Side-chain substitutions in a nanobody against a HEPN domain protein

The target is a HEPN domain-containing protein from Bacillota: MNPQAKEWLDQSEYDLDTAKSLYRTRRYIYAIFMCHLAIEKALKALVVEQTDKAPPKTHNLINLIKLGNAVLTDEQTKFVSRLSLAGVVTRYPGELKQAIDEYPRHVTREYLNRTKEVVKCLKHQIG

The starting binder is a nanobody: EVQLVESGGGVVQPGGSLRLSCAASGFTFSDTIMSWVRQAPGKGPEWVSSIDHFGKLSLYADSVKGRFTISRDNSKNTLYLQMNSLRPEDTALYYCARDAMFPGFNYYDYSSQGTLVTVSS

Co-folded model of the target and the binder:
């Protein structure tokens, strides 16, 4: 494994642990944000492993899937798309209530569980 | 060069309907989530709706839920907003936007001129 890819994976796992802590303290929208970061960093680790180059400074998960030749199921790819959408509601002032209403405890738990599965899948592809 | 060109605005009476289009070029349209944002006279931008990469999941501001429908056609690189049951408070300049993913860290690559929607009797 490329040492820089390992560093990205370690950061991905820290972000996933942070997401779990935020879930336990009922900070659901930020738990989902940390899920996004965990997958992003796992994808960047895969890009480093595949190319021996620094990953791009993008946050676009679909672009990173393509760049890293990530092998995900159709369901996992659809989940990554849903996760990408979750970040939108925090972009504009006055949308906090909307974000809270869209991401209650049970939705956040599903996102956290699916994120764990995607990160595990990507880690296996890095070797 | 990234370009987003909105069309379909106009003047309509309360209760009327309009369909907005956004033609996209200069990037891989299917790789991005897309949003509609509006700006009423004298107000800041207000998020209206967003749609995922595949057109399967959509989010709406509470003020437009049940009246507006976002959609996309990735084969035509086009984003749509069907607006029904229009109200005077929907009067605004409407923009499409290519979305950034992080809270507090938004990348708008472009909105161009937008398309004006006026709802009045």
């Amino acid at each position: 494994m490329n040492p820089q890819a390992k560093e990205w994976l370690d950061q991905s796992e820290y972000d996933l642990d942070t997401a779990k802590s935020l879930y336990r303290t009922r900070r659901y929208i930020y738990a989902i944000f940390m899920c996004h970061l965990a997958i992003e960093k796992a994808l960047k680790a895969l890009v480093v492993e595949q190319t021996d180059k620094a990953p791009p400074k993008t946050h676009n998960l679909i672009n990173l899937i393509k760049l890293g030749n990530a092998v995900l199921t159709d369901e996992q790819t659809k989940f990554v798309s849903r996760l990408s959408l979750a970040g939108v509601v925090t972009r504009y002032p006055g949308e906090l209530k909307q974000a809270i209403d869209e991401y209650p405890r049970h939705v956040t738990r599903e996102y956290l569980n699916r994120t764990k599965e995607v990160v595990k899948c990507l880690k296996h592809q890095i070797g | 060069e990234v370009q987003l060109v909105e069309s379909g605005g106009g003047v309509v009476q309360p209760g009327g309907s309009l369909r907005l289009s956004c033609a996209a070029s200069g990037f891989t349209f299917s790789d991005t989530i897309m949003s509609w944002v509006r700006q009423a006279p004298g107000k800041g931008p207000e998020w209206v709706s967003s749609i995922d990469h595949f057109g399967k999941l959509s989010l709406y501001a509470d003020s437009v839920k049940g009246r507006f429908t976002i959609s996309r056609d990735n084969s035509k690189n086009t984003l749509y907003l069907q607006m029904n049951s229009l109200r005077p408070e929907d009067t605004a300049l409407y923009y499409c936007a290519r979305d950034a993913m992080f809270p507090g860290f938004n990348y708008y690559d472009y909105s161009s001129q937008g398309t004006l929607v006026t709802v009045s009797s």

The site is largely helical. Target Leu85, Val88 and Tyr92 offer nonpolar surface, Ser81 a hydrogen-bonding hydroxyl, and Phe33, His36 and His59 a group of rings facing the binder's CDR3 loop. Numbering runs sequentially along each chain, not by an antibody scheme. All structures and binding outcomes here are computed rather than measured.

L57Y/L59E is likely very detrimental to binding relative to the start, our current lead. Both binder leucines rest on target Leu85, and the candidate has no reliable pose. A carboxylate at position 59 may suit that nonpolar neighbor poorly.

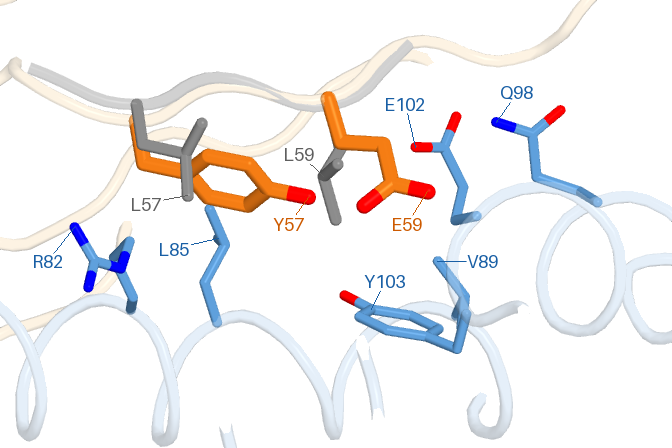
L57Y/L59E near target Arg82 and Leu85, with old side chains gray, new ones orange and target residues blue. Dashes in these pictures mark polar contacts in a single prediction; some don't hold up in repeat predictions, and the text doesn't count them.

F102Y/P103Y seems to leave predicted complex formation about unchanged and is not kept. Binder Phe102 contacts target Phe33, His36, Leu37 and His59, whereas tyrosine retains only His59. Binder position 103 also loses target Thr90. The contacts do not explain why this costs so little.

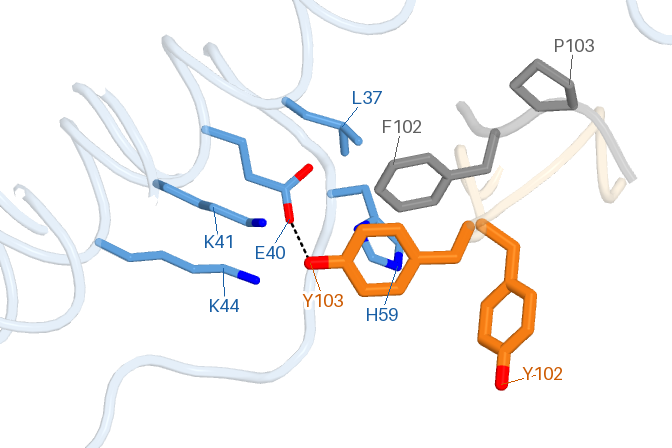
F102Y/P103Y near target Leu37 and His59.

D52H/L57E is a large predicted setback. In the current lead, binder Asp52 hydrogen-bonds to target Ser81, and binder Leu57 lies against target Arg82 and Leu85. The candidate cannot be placed confidently, perhaps because histidine cannot reproduce that bond.

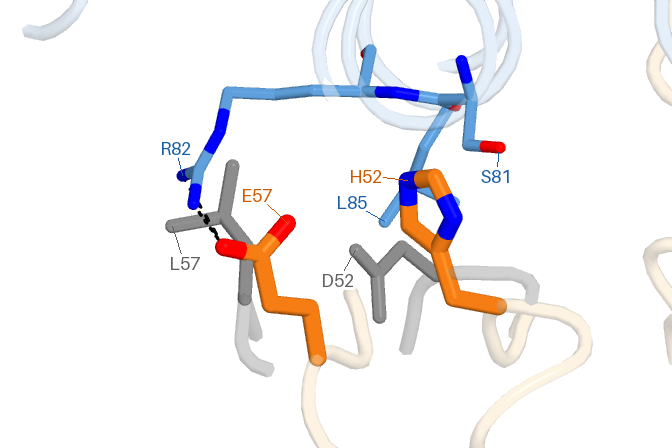
D52H/L57E beside target Ser81, Arg82 and Leu85.

I51M/F54W/D99Y/Y108N behaves as a compromised binder in the prediction, with no dependable pose. It removes binder Tyr108, which packs and hydrogen-bonds with target Tyr92, and enlarges binder Phe54 beside target Thr77 and Ser81. Either could matter, while binder Ile51 and Asp99 only graze the target.

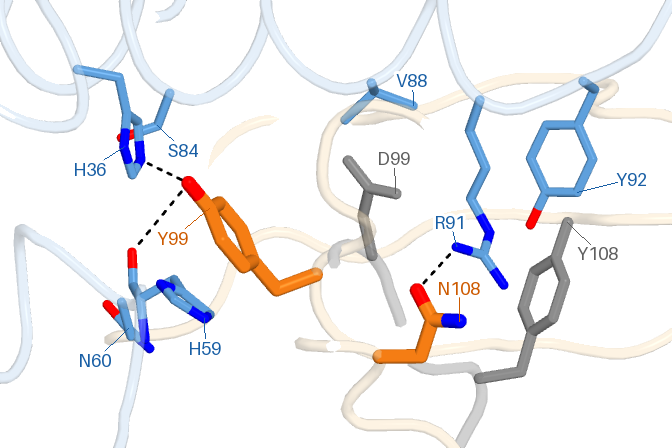
D99Y/Y108N near target Arg91 and Tyr92.

D52N/H53Y sharply lowers predicted affinity, so the start remains the current lead. Binder Asp52 and His53 both hydrogen-bond to target Ser81, the histidine through backbone and side chain alike. No convincing pose emerges, suggesting that an amide and a larger ring together upset this arrangement.

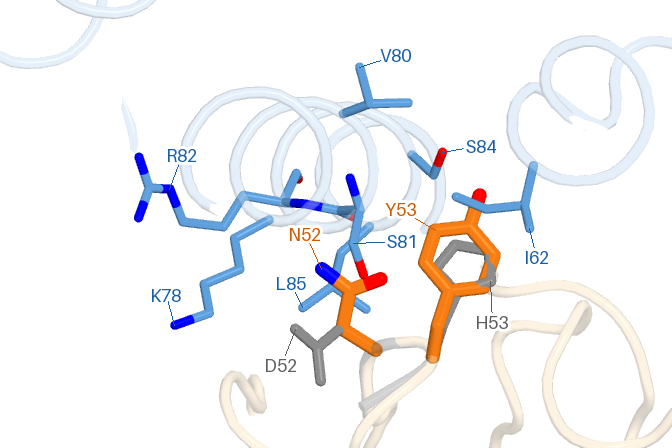
D52N/H53Y around target Ile62 and Ser81.

R98G/F105E is likely beneficial for binding and becomes the current lead. Binder position 98 has no steady target contact before or after. Binder Phe105 leans on target His59, which glutamate only brushes, and binder Trp47 and Ser50 loosen from target Val88. These contacts leave the gain unexplained.

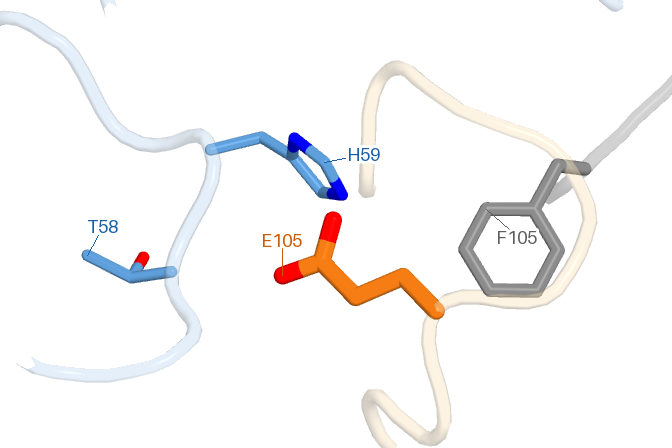
F105E beside target Thr58 and His59.

D52A seems to disfavor complex formation in the model and is dropped. Alanine cannot hydrogen-bond through its side chain to target Ser81, and it scarcely reaches that residue or Leu85. Although binder Tyr108 regains target Tyr92, this lone substitution suggests that the aspartate's bond and close fit matter.

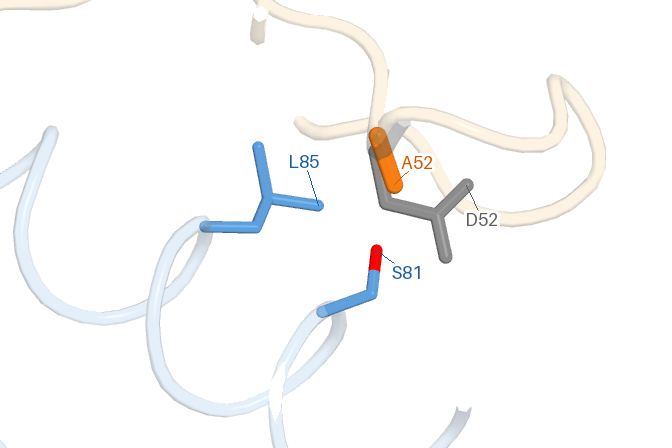
D52A beside target Ser81 and Leu85.

D31Y/S35N/F54L/D99G is a predicted setback. Binder Tyr31 keeps the backbone bond to target Asn60 but lacks aspartate's salt bridge to target Lys66. Binder Leu54 loses the ring's packing against target Thr77 and Ser81, and binder Asp52 and His53 each lose a bond to that serine. These losses probably outweigh changes at binder positions 35 and 99, which make little contact.

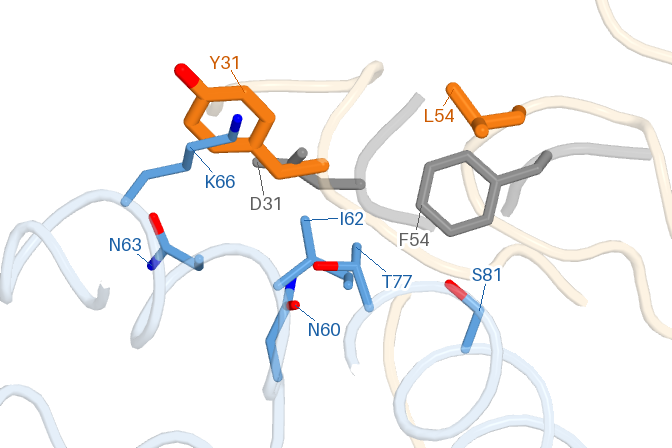
D31Y/F54L near target Lys66, Thr77 and Ser81.

S35R/H53E/S58E/F102Y is modelled as a severely compromised binder of uncertain pose. It replaces binder His53, a partner of target Ile62 and Ser81, and puts a long, charged arginine where binder Ser35 skims target Val88 and Tyr92. Both are plausible causes, but neither is isolated.

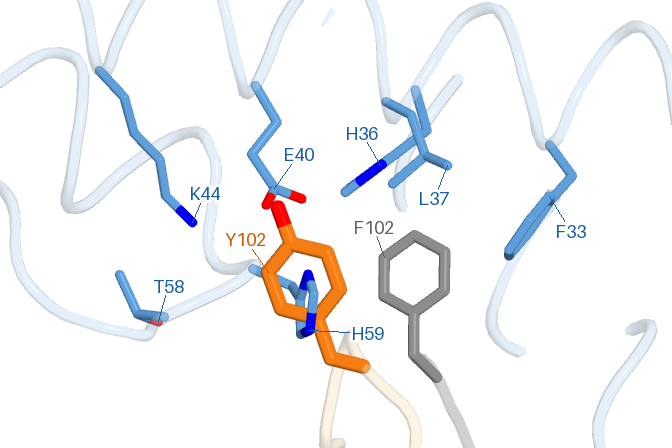
F102Y near target Phe33, His36 and His59.

S35K/S50N/D52P/F102Y greatly lowers expected affinity and gives no trustworthy pose. Proline lacks the group with which binder Asp52 bonds to target Ser81, and it constrains the backbone. Larger polar residues replacing binder Ser35 and Ser50 may also fit badly near target Val88.

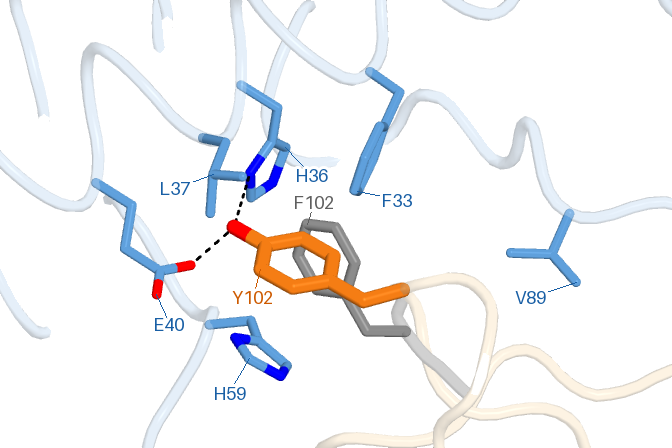
F102Y with target Phe33, His36 and Leu37.

I33P/S50G/D52G/F54W is likely very detrimental, again without a reliable pose. In the current lead, binder Ile33 covers target Ser84, Leu85 and Val88, while binder Asp52 and Phe54 meet target Ser81. A proline and two glycines may both strip away contacts and disturb the supporting backbone.

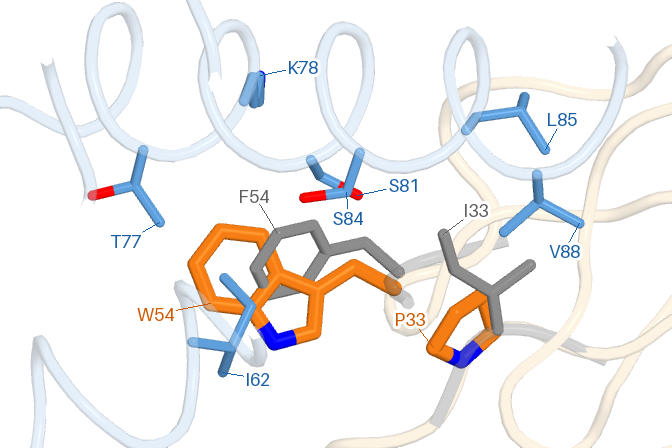
I33P/F54W near target Thr77, Ser81, Leu85 and Val88.

M101G is predicted to favor complex formation and joins R98G/F105E in the current lead. Binder Met101 only grazes target Val88 and Arg91, and glycine's own contacts are also light. However, binder Ala100, Pro103 and Tyr108 now settle against target Asn60, Gly87 and Tyr92, respectively, though binder Val37 leaves that tyrosine. Less bulk and more backbone freedom probably let the loop seat closer.

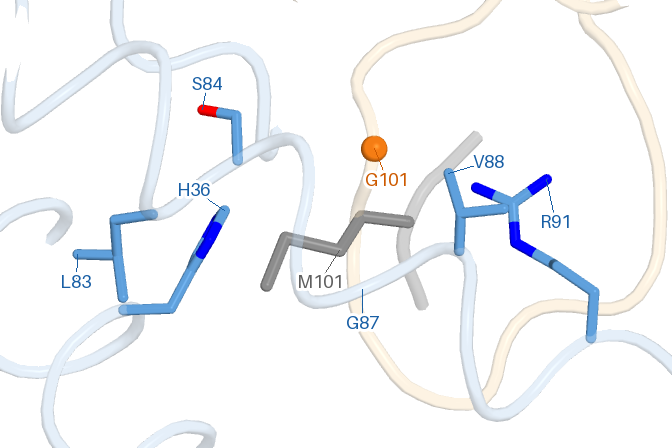
M101G among target His36, Ser84, Gly87 and Arg91.

S58E/P103L is a computed setback and is not kept. Binder Pro103 fits against target Phe33, His36 and Gly87, whereas leucine meets Phe33 and His59. Binder Glu58 loses serine's faint touch on target Leu85. The altered loop packing may be responsible, despite a new backbone bond from binder Gly101 to target Arg91.

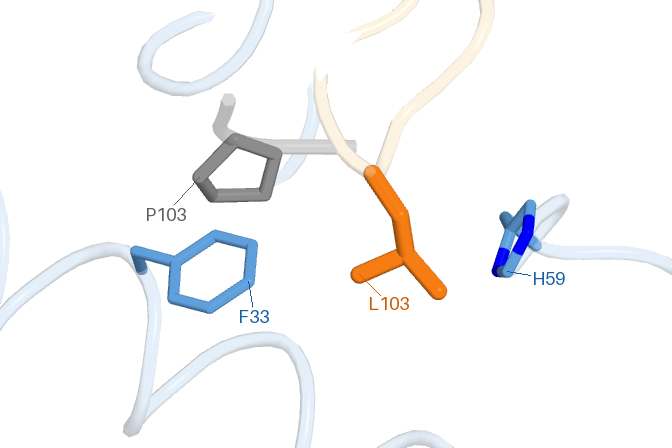
P103L beside target Phe33 and His59.

D52N/H53P/F102G/P103F behaves as a much poorer binder in the model and cannot be placed with confidence. It alters both hydrogen-bonding partners of target Ser81 and deletes the binder Phe102 ring that meets target Phe33, His36, Leu37 and His59. With two patches changed, no single substitution can be blamed.

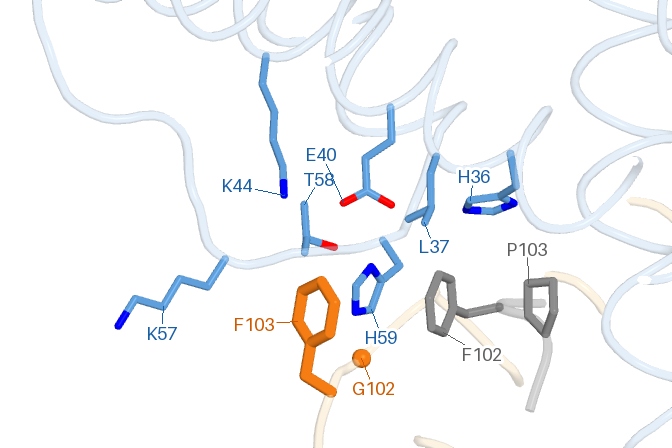
F102G/P103F near target His36, Leu37 and His59.

K56D/P103F raises predicted affinity and is carried forward. Binder Lys56 has no steady contact, but aspartate forms a salt bridge with target Lys78. Binder Phe103 keeps proline's contacts with target Phe33 and His36 and takes over Leu37 and His59 from binder Phe102, which gains target Ile29. Charge pairing and aromatic packing could both contribute.

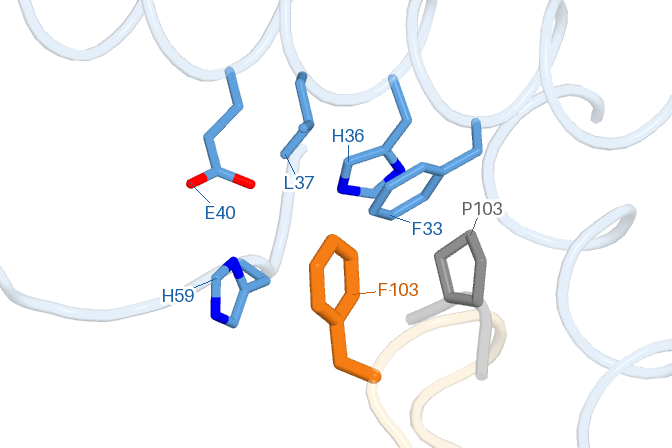
P103F among target Phe33, His36, Leu37 and His59.

L57Q/L59M is likely neutral for binding, so the current lead stands. Binder Gln57 keeps target Arg82 but loses Leu85, while binder Met59 retains target Leu85 and Glu102 and adds Val89. The flexible, nonpolar methionine may offset the lost packing.

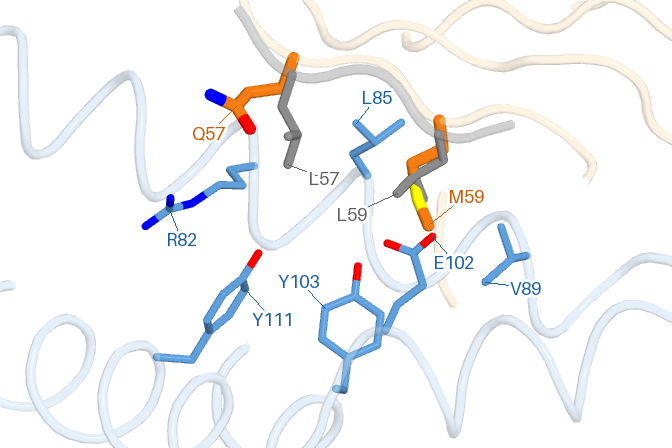
L57Q/L59M near target Arg82, Leu85 and Val89.

T32Y/S50T/L57S/G104F is a predicted improvement and is kept. Where binder Gly104 merely skims target Arg91, phenylalanine lies against target Tyr30, Phe33 and Thr90, with a backbone bond to that threonine. Binder Thr50 adds target Leu85 to its Val88 contact, binder Ser57 retains only target Arg82, and binder Tyr32 brushes target Asn60. Added nonpolar packing is a plausible explanation, though no substitution is tested alone.

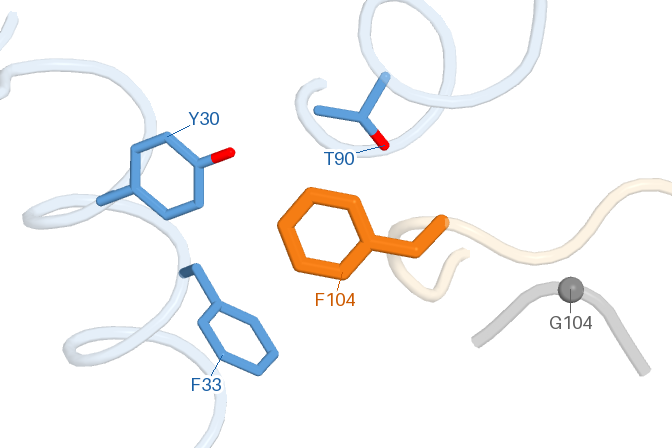
G104F beside target Tyr30, Phe33 and Thr90.

The best design overall combines R98G/F105E, M101G, K56D/P103F and T32Y/S50T/L57S/G104F. It has a confidently modelled interface and is predicted to bind far better than the start: EVQLVESGGGVVQPGGSLRLSCAASGFTFSDYIMSWVRQAPGKGPEWVSTIDHFGDSSLYADSVKGRFTISRDNSKNTLYLQMNSLRPEDTALYYCAGDAGFFFENYYDYSSQGTLVTVSS

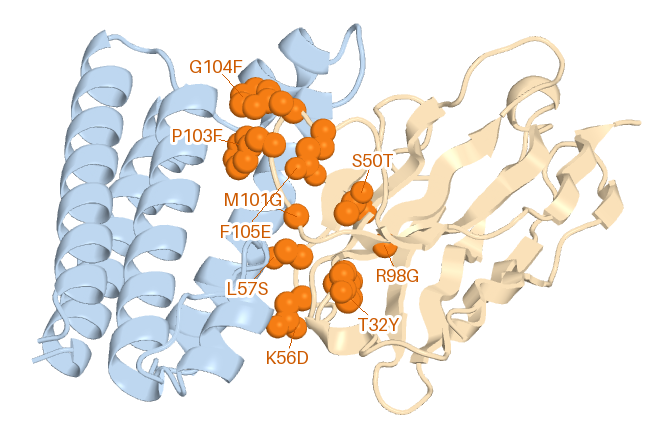
The final complex, with target pale blue, binder pale orange and side chains that differ from the start as orange spheres.

The predictions favor a binder that holds target Ser81 through hydrogen bonds from Asp52 and His53, with binder Phe54 packed alongside. Every candidate altering these positions fares worse, although only Asp52 is tested alone. In the binder's CDR3, they favor glycine at 101 followed by phenylalanines at 102 to 104, whose rings share target Phe33 and cover its surroundings.

Target Leu85, Val88 and Tyr92 appear to suit uncharged packing partners such as binder Trp47, Thr50 and leucine or methionine at 59, while binder position 57 can accept serine or glutamine. Binder Asp31, Lys65 and Asp99 supply opposite charges to target Lys66, Glu102 and Arg91, respectively.

The predictions argue against replacing binder Asp52. More tentatively, because the evidence comes from combined substitutions, they disfavor charged residues at binder positions 35 and 57 to 59, and proline at 33, 52 or 53.